Side-chain swaps in a nanobody against a thioesterase-like protein

The target is a fluoroacetyl-CoA-specific thioesterase-like domain-containing protein from Bacteroidota.

Target sequence: MIVTAHNTAIAMGSGDLSVFATPAMIALMEKAAMELAAQYCEPGQTTVGTRVNVDHKRATAVGIEVEARAELVSQEGRKLTFRVVATDERGEIGSGEHDRFIVDREKFMSKL

Starting nanobody (the binder), numbered sequentially along the chain: QVQLVESGGGLVQAGGSLRLSCAASGFTDPIIIMRWYRQAPGKEREWVAAIISLTGGPYYADSVKGRFTISRDNAKNTVYLQMNSLKPEDTAVYYCNVVTVDLAGDLDDYWGQGTQVTVSA

A model of the two together, with the target as the first chain:
Amino acid sequence: MIVTAHNTAIAMGSGDLSVFATPAMIALMEKAAMELAAQYCEPGQTTVGTRVNVDHKRATAVGIEVEARAELVSQEGRKLTFRVVATDERGEIGSGEHDRFIVDREKFMSKL
Amino acid sequence: QVQLVESGGGLVQAGGSLRLSCAASGFTDPIIIMRWYRQAPGKEREWVAAIISLTGGPYYADSVKGRFTISRDNAKNTVYLQMNSLKPEDTAVYYCNVVTVDLAGDLDDYWGQGTQVTVSA
Repeated sequence: MIVTAHNTAIAMGSGDLSVFATPAMIALMEKAAMELAAQYCEPGQTTVGTRVNVDHKRATAVGIEVEARAELVSQEGRKLTFRVVATDERGEIGSGEHDRFIVDREKFMSKL
Repeated sequence: QVQLVESGGGLVQAGGSLRLSCAASGFTDPIIIMRWYRQAPGKEREWVAAIISLTGGPYYADSVKGRFTISRDNAKNTVYLQMNSLKPEDTAVYYCNVVTVDLAGDLDDYWGQGTQVTVSA
């Protein structure tokens, strides 16, 4: 994705600079993990995120491309643990771990 | 052993504020839903507010929107309910509820003992 005026820290209320927002980086990482996690679901299942533990190590300017990747590093029953990494043209800008749990969609929604 | 402990209830004049806390301890499975309910004498328990997963919510019942704020401190494993502009109709026992997910994908509910909130006219 390209960093725009809409996903900067000042635009999202997470800071006062026009740089790629930490919450936007986290959303991009979660999206990558969620898409990979979907491959482990049977019909009627989904995943829910339960933990994010990441560092945002370097700022990225508007107009620069950023991307996130997820790698499944372990599965224990219905728990999936991912390594997540975000990069821009100069390399890594953030990384860490993300947990997701496979749940039955209808059962999860019934608890709401 | 799992435990939910509510605190922060009490007697307050109409228009006042209270902050409720629910401290969760002993949980080995992740908590994915945190909710507040309340029950007035002679009435059914009603839902008040919720936070769902890491990014879902907050959500509020219509009767408390704009007056109550739910929040979460993940480091302390604690959920809060900030109650402003309190009305006599808010008088109730307030209960904390959490839902966990285990390694089998099963969801389990847990309830606190409740804390009394009394709003005098």

Every structure here is predicted, and every effect comes from comparing modelled interfaces, not from measurement.

1. The first mutant is L54I. The binder's L54, in CDR2, lies against target strand residues G49, T50, R51 and V52. As a result of L54I, predicted affinity is neither gained nor lost, and the starting design remains the running best. Isoleucine covers the same stretch, while the binder's T55 picks up a contact with target E30. The two similarly sized hydrophobic side chains seem to suit this surface about equally.

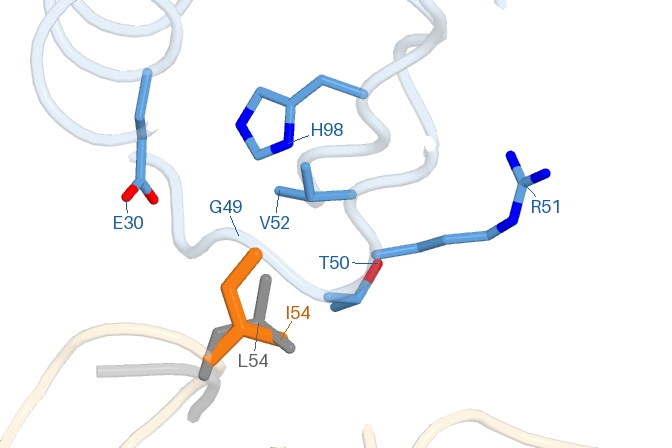
L54I beside target E30, G49 to V52 and H98, with the old side chain gray, the new one orange and target residues blue. These views use one predicted model apiece and draw its polar contacts as dashes; the discussion ignores those that don't recur across predictions.

2. Next is R35K. The binder's R35, in CDR1, hydrogen-bonds to the backbone of target K111. For predicted binding, R35K is beneficial, and this mutant becomes the running best. Lysine keeps the hydrogen bond, so the contacts alone do not explain the gain. Its smaller charged tip may fit more easily beside the target's backbone.

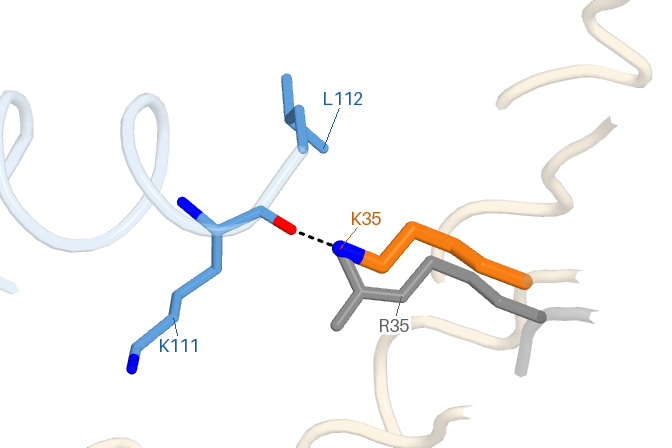
R35K with target K111 and L112.

3. D102F replaces a CDR3 aspartate that only grazes target F101. Computed for D102F: much weaker binding, so the swap is dropped. The model can no longer place the binder reliably, leaving no new contacts to read. Aspartate may help shape the loop or prefer to face water, roles that a large hydrophobic ring would fill poorly.

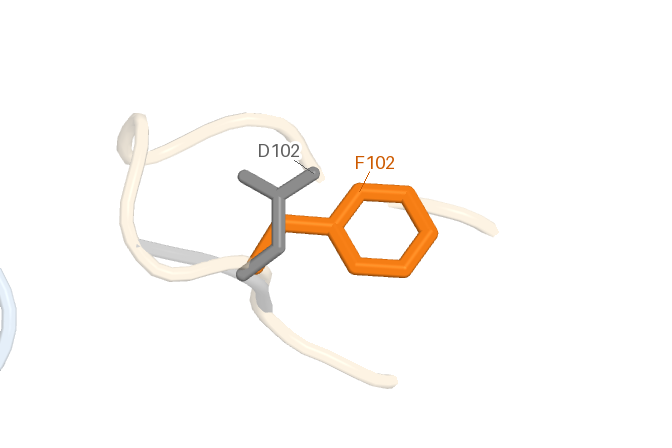
D102F, with no target residue near enough to be drawn.

4. I32V+I52V shortens two binder isoleucines. I32, in CDR1, touches target T50 and F108, while I52, in CDR2, touches target F108 and L112. According to the structural model, the pair increases binding, and both swaps join the running best. Each valine still meets F108, although the contacts with T50 and L112 are lost. Smaller side chains may let the binder settle more comfortably around the target's aromatic ring. Neither swap is tested alone, so the credit belongs to the pair.

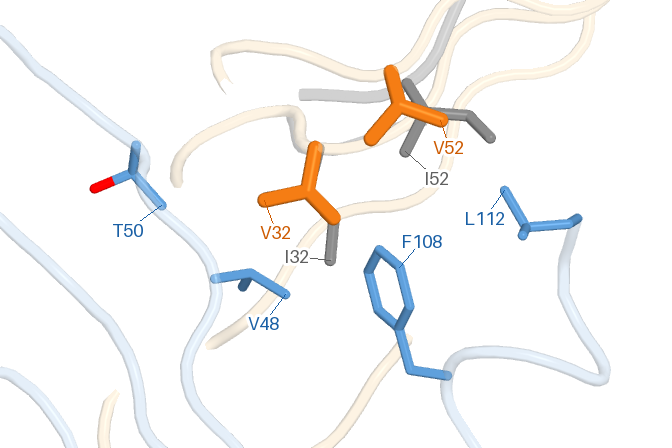
I32V+I52V with target V48, T50, F108 and L112.

5. A104G removes the methyl group from a CDR3 alanine that brushes target R78. Put simply, A104G is predicted to make the binder stick about as tightly as before, and the running best keeps alanine. Glycine makes the same glancing contact, which suggests that the methyl contributes little.

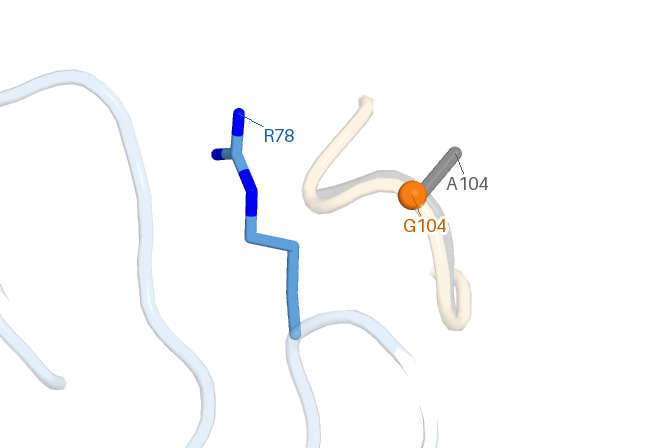
A104G beside target R78.

6. V101L lengthens the CDR3 valine that rests against the target's F101. Provided V101L is present, the binder's hold is expected to loosen sharply, so valine stays. Leucine still touches target F101 and also reaches target V103, but an added contact need not mean a better fit. The space may be too tight for leucine, or the loop may rely on valine's branching close to the backbone.

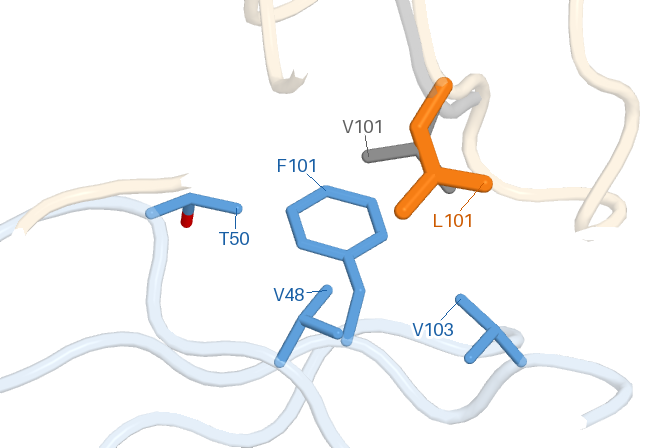
V101L among target V48, T50, F101 and V103.

7. V101Y puts an aromatic ring in place of that same valine, next to target F101. As a result of V101Y, much of the predicted affinity is lost, and the swap is set aside. No dependable binding arrangement emerges. Stacking two rings can be favorable, but the leucine and tyrosine results together suggest that this site has little room beyond a valine.

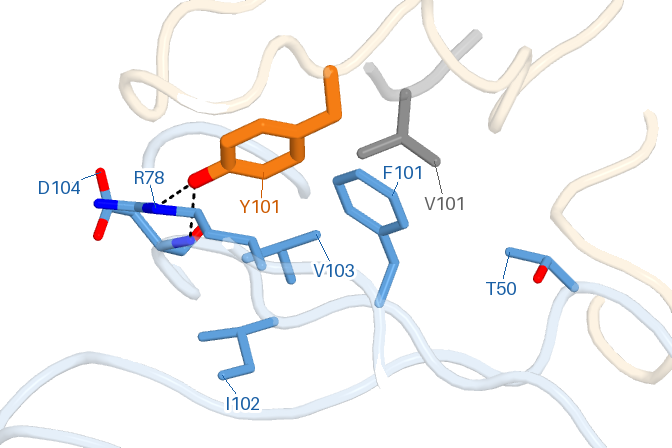
V101Y with target T50, R78 and F101 to D104.

8. K35S shortens the binder lysine that hydrogen-bonds to the backbone of target K111. For modelled binding, K35S is harmful, and lysine is retained. Serine has no lasting contact with the target. Although it can donate a hydrogen bond, it is probably too short to span the gap that arginine and lysine both bridge.

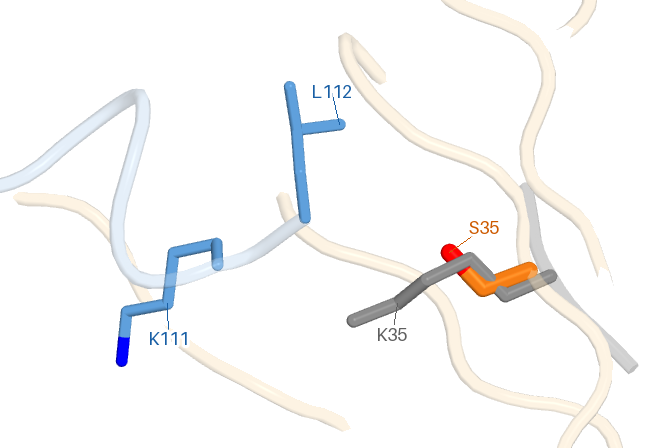
K35S with target K111 and L112.

9. V101Y+D109W combines two CDR3 swaps. The binder's V101 touches target F101, and its D109 lies against target K111 and forms a salt bridge with it. Computed for this pair: far weaker binding, so neither swap is kept. The position of the binder becomes uncertain. Tryptophan cannot form the salt bridge, but V101Y is already very damaging alone, so the effect of D109W cannot be separated out.

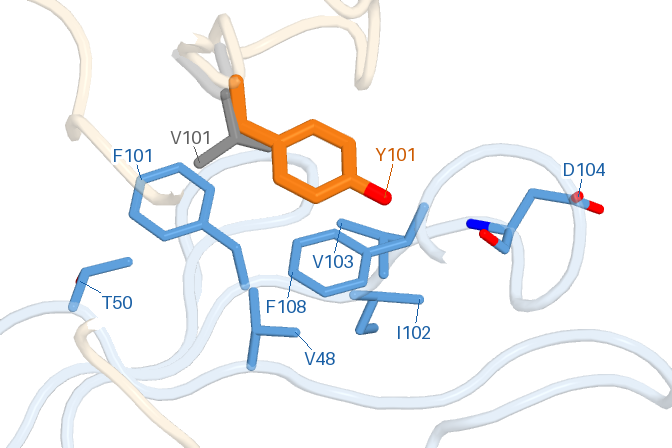
V101Y from the double mutant, laid onto the earlier design's pose, with target V48, T50, F101 to D104 and F108.

10. L107R changes a CDR3 leucine that nestles against K107, F108 and K111 on a target helix. According to the model, L107R greatly decreases binding, and the running best is unchanged. The prediction gives no trustworthy placement. Leucine suits the phenylalanine ring and the hydrocarbon stems of the lysines, whereas arginine likely disrupts that packing and brings a positive charge between like charges.

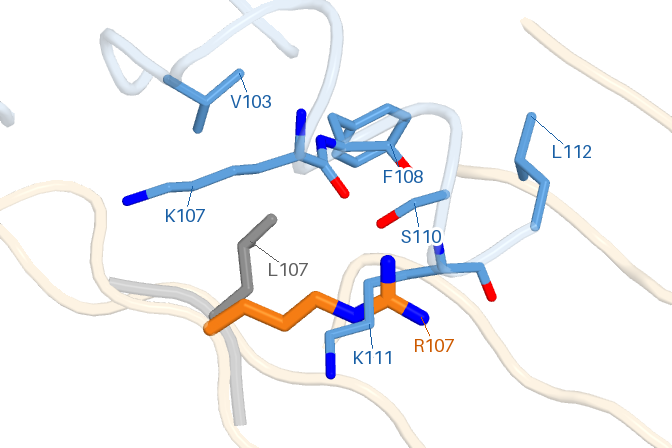
L107R laid onto the earlier design's pose, with target V103, K107, F108 and S110 to L112.

11. G105Y adds a large side chain to a CDR3 glycine that skims target R78, I102 and V103. Put simply, G105Y is predicted to make the binder stick far less tightly, and it is discarded. The model finds no convincing way to dock this mutant. Glycine may allow a turn, or a close approach to the target, that tyrosine cannot manage.

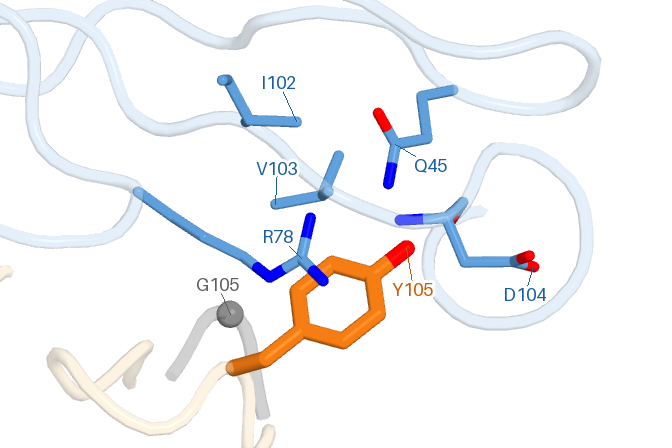
G105Y with target Q45, R78 and I102 to D104.

12. G57V alters a CDR2 glycine with no persistent target contact. Provided G57V is present, the binder's hold is expected to tighten, making this the new running best. Valine also stays clear of the target, but the binder's Y59 now meets target L112, and its K35 now leans against target K111. The benefit is probably indirect, with valine stiffening or shifting the loop so that other residues sit better.

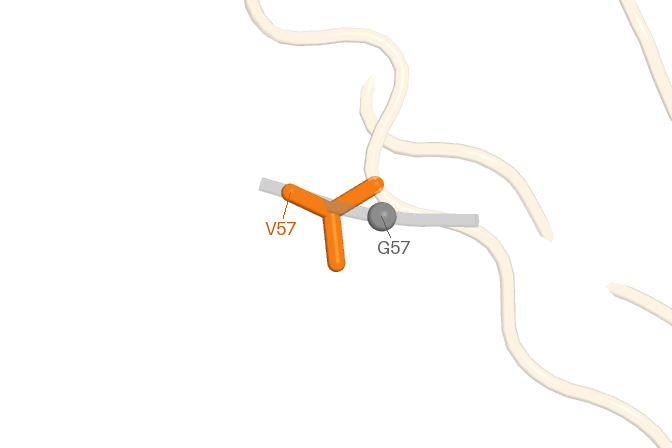
G57V, with no target residue close enough to appear.

13. D109E lengthens the binder aspartate that touches target K111 and pairs with its charge. As a result of D109E, predicted affinity is essentially unchanged, so aspartate stays. Glutamate preserves both the packing and the salt bridge, and the binder's A50 gains a contact with target L112. The flexible target lysine can apparently accommodate either length of acid.

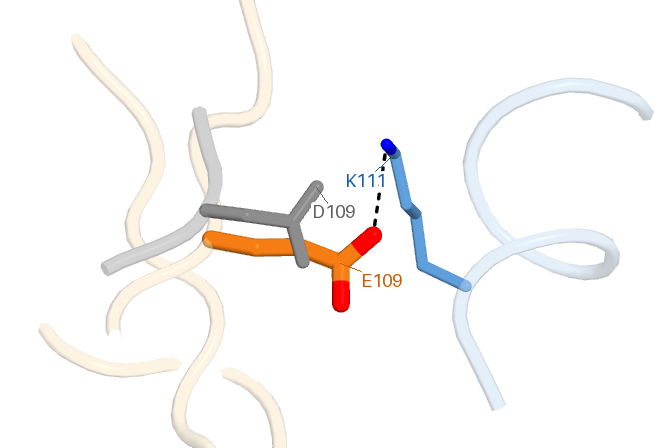
D109E beside target K111.

14. A104G returns, now on the running best that carries G57V, where the binder's A104 still only brushes target R78. For predicted binding, A104G is inconsequential, and it is again left out. The faint contact persists with glycine, supporting the idea that the interface depends little on this methyl group.

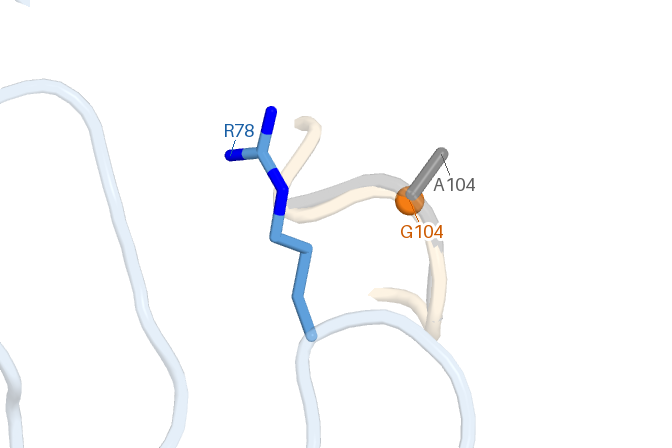
A104G next to target R78, in the design carrying G57V.

15. P30Y replaces a CDR1 proline that sits against target T50 and F101. Computed for P30Y: weaker binding, so proline is kept. Tyrosine maintains those contacts and also touches and hydrogen-bonds to target K79, so the contacts do not account for the loss. Proline's rigid ring may hold CDR1 in a shape that is worth more than the added bond.

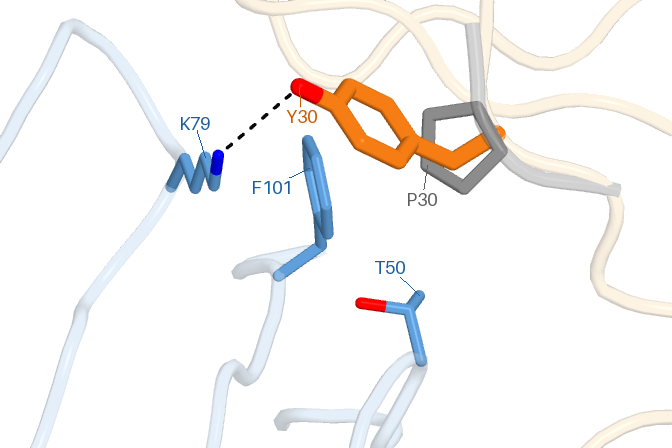
P30Y with target T50, K79 and F101.

16. K35W swaps out the binder lysine that lies along target K111 and hydrogen-bonds to its backbone. According to the model, K35W strongly decreases binding, and it is not carried forward. The complex can no longer be predicted with confidence. Taken with arginine, lysine and serine, the result suggests that this position needs a long, flexible, positively charged donor, which a broad, rigid ring cannot imitate.

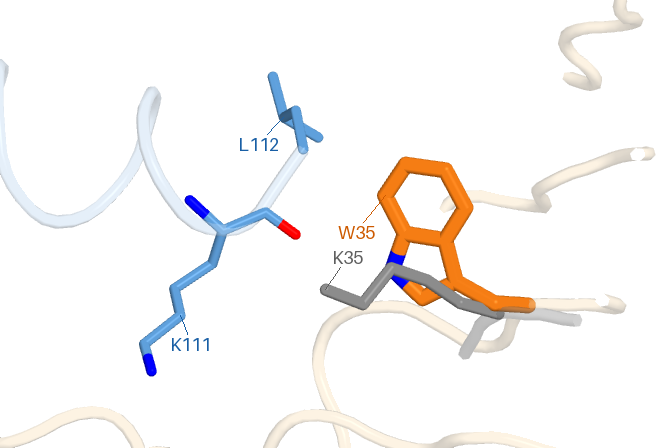
K35W with target K111 and L112.

The best design overall is I32V+R35K+I52V+G57V. It has a confidently modelled interface and is predicted to bind far better than the starting nanobody.

Final sequence: QVQLVESGGGLVQAGGSLRLSCAASGFTDPIVIMKWYRQAPGKEREWVAAIVSLTGVPYYADSVKGRFTISRDNAKNTVYLQMNSLKPEDTAVYYCNVVTVDLAGDLDDYWGQGTQVTVSA

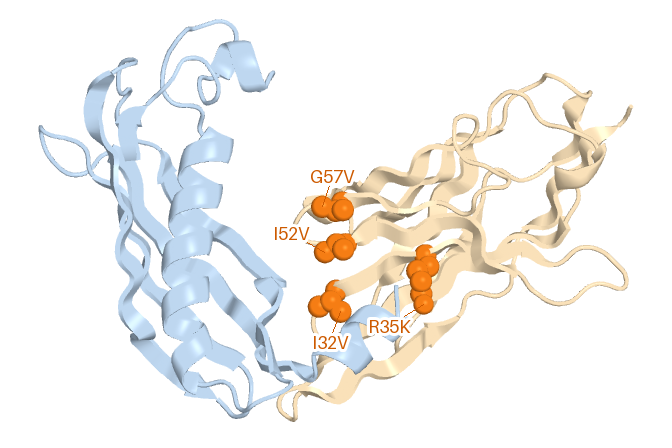
The final complex, with the target pale blue, the binder pale orange and the side chains that differ from the start as orange spheres.

The predictions favor a binder that fits compact hydrophobic side chains around the target's F101 and F108. Binder P30 and V101 serve F101, while V32, I33 and L107 meet F108. The valines at binder positions 32 and 52 are favored as a pair, and valine at 57 appears to help indirectly, with binder Y59 reaching target L112. Leucine or isoleucine at binder position 54 covers the target strand from G49 to V52. Binder L103, never varied here, contacts target E76, K79 and F101 and makes a backbone hydrogen bond with R78.

At target K111, the predictions favor lysine at binder position 35 to bond with the backbone, and are equally satisfied by aspartate or glutamate at 109 to pair with the charge. They argue against enlarging binder V101, placing aromatic rings at binder positions 30, 35, 102 or 105, shortening K35 to serine, or putting arginine at binder position 107. On this surface, a snug fit appears to count for more than extra contacts.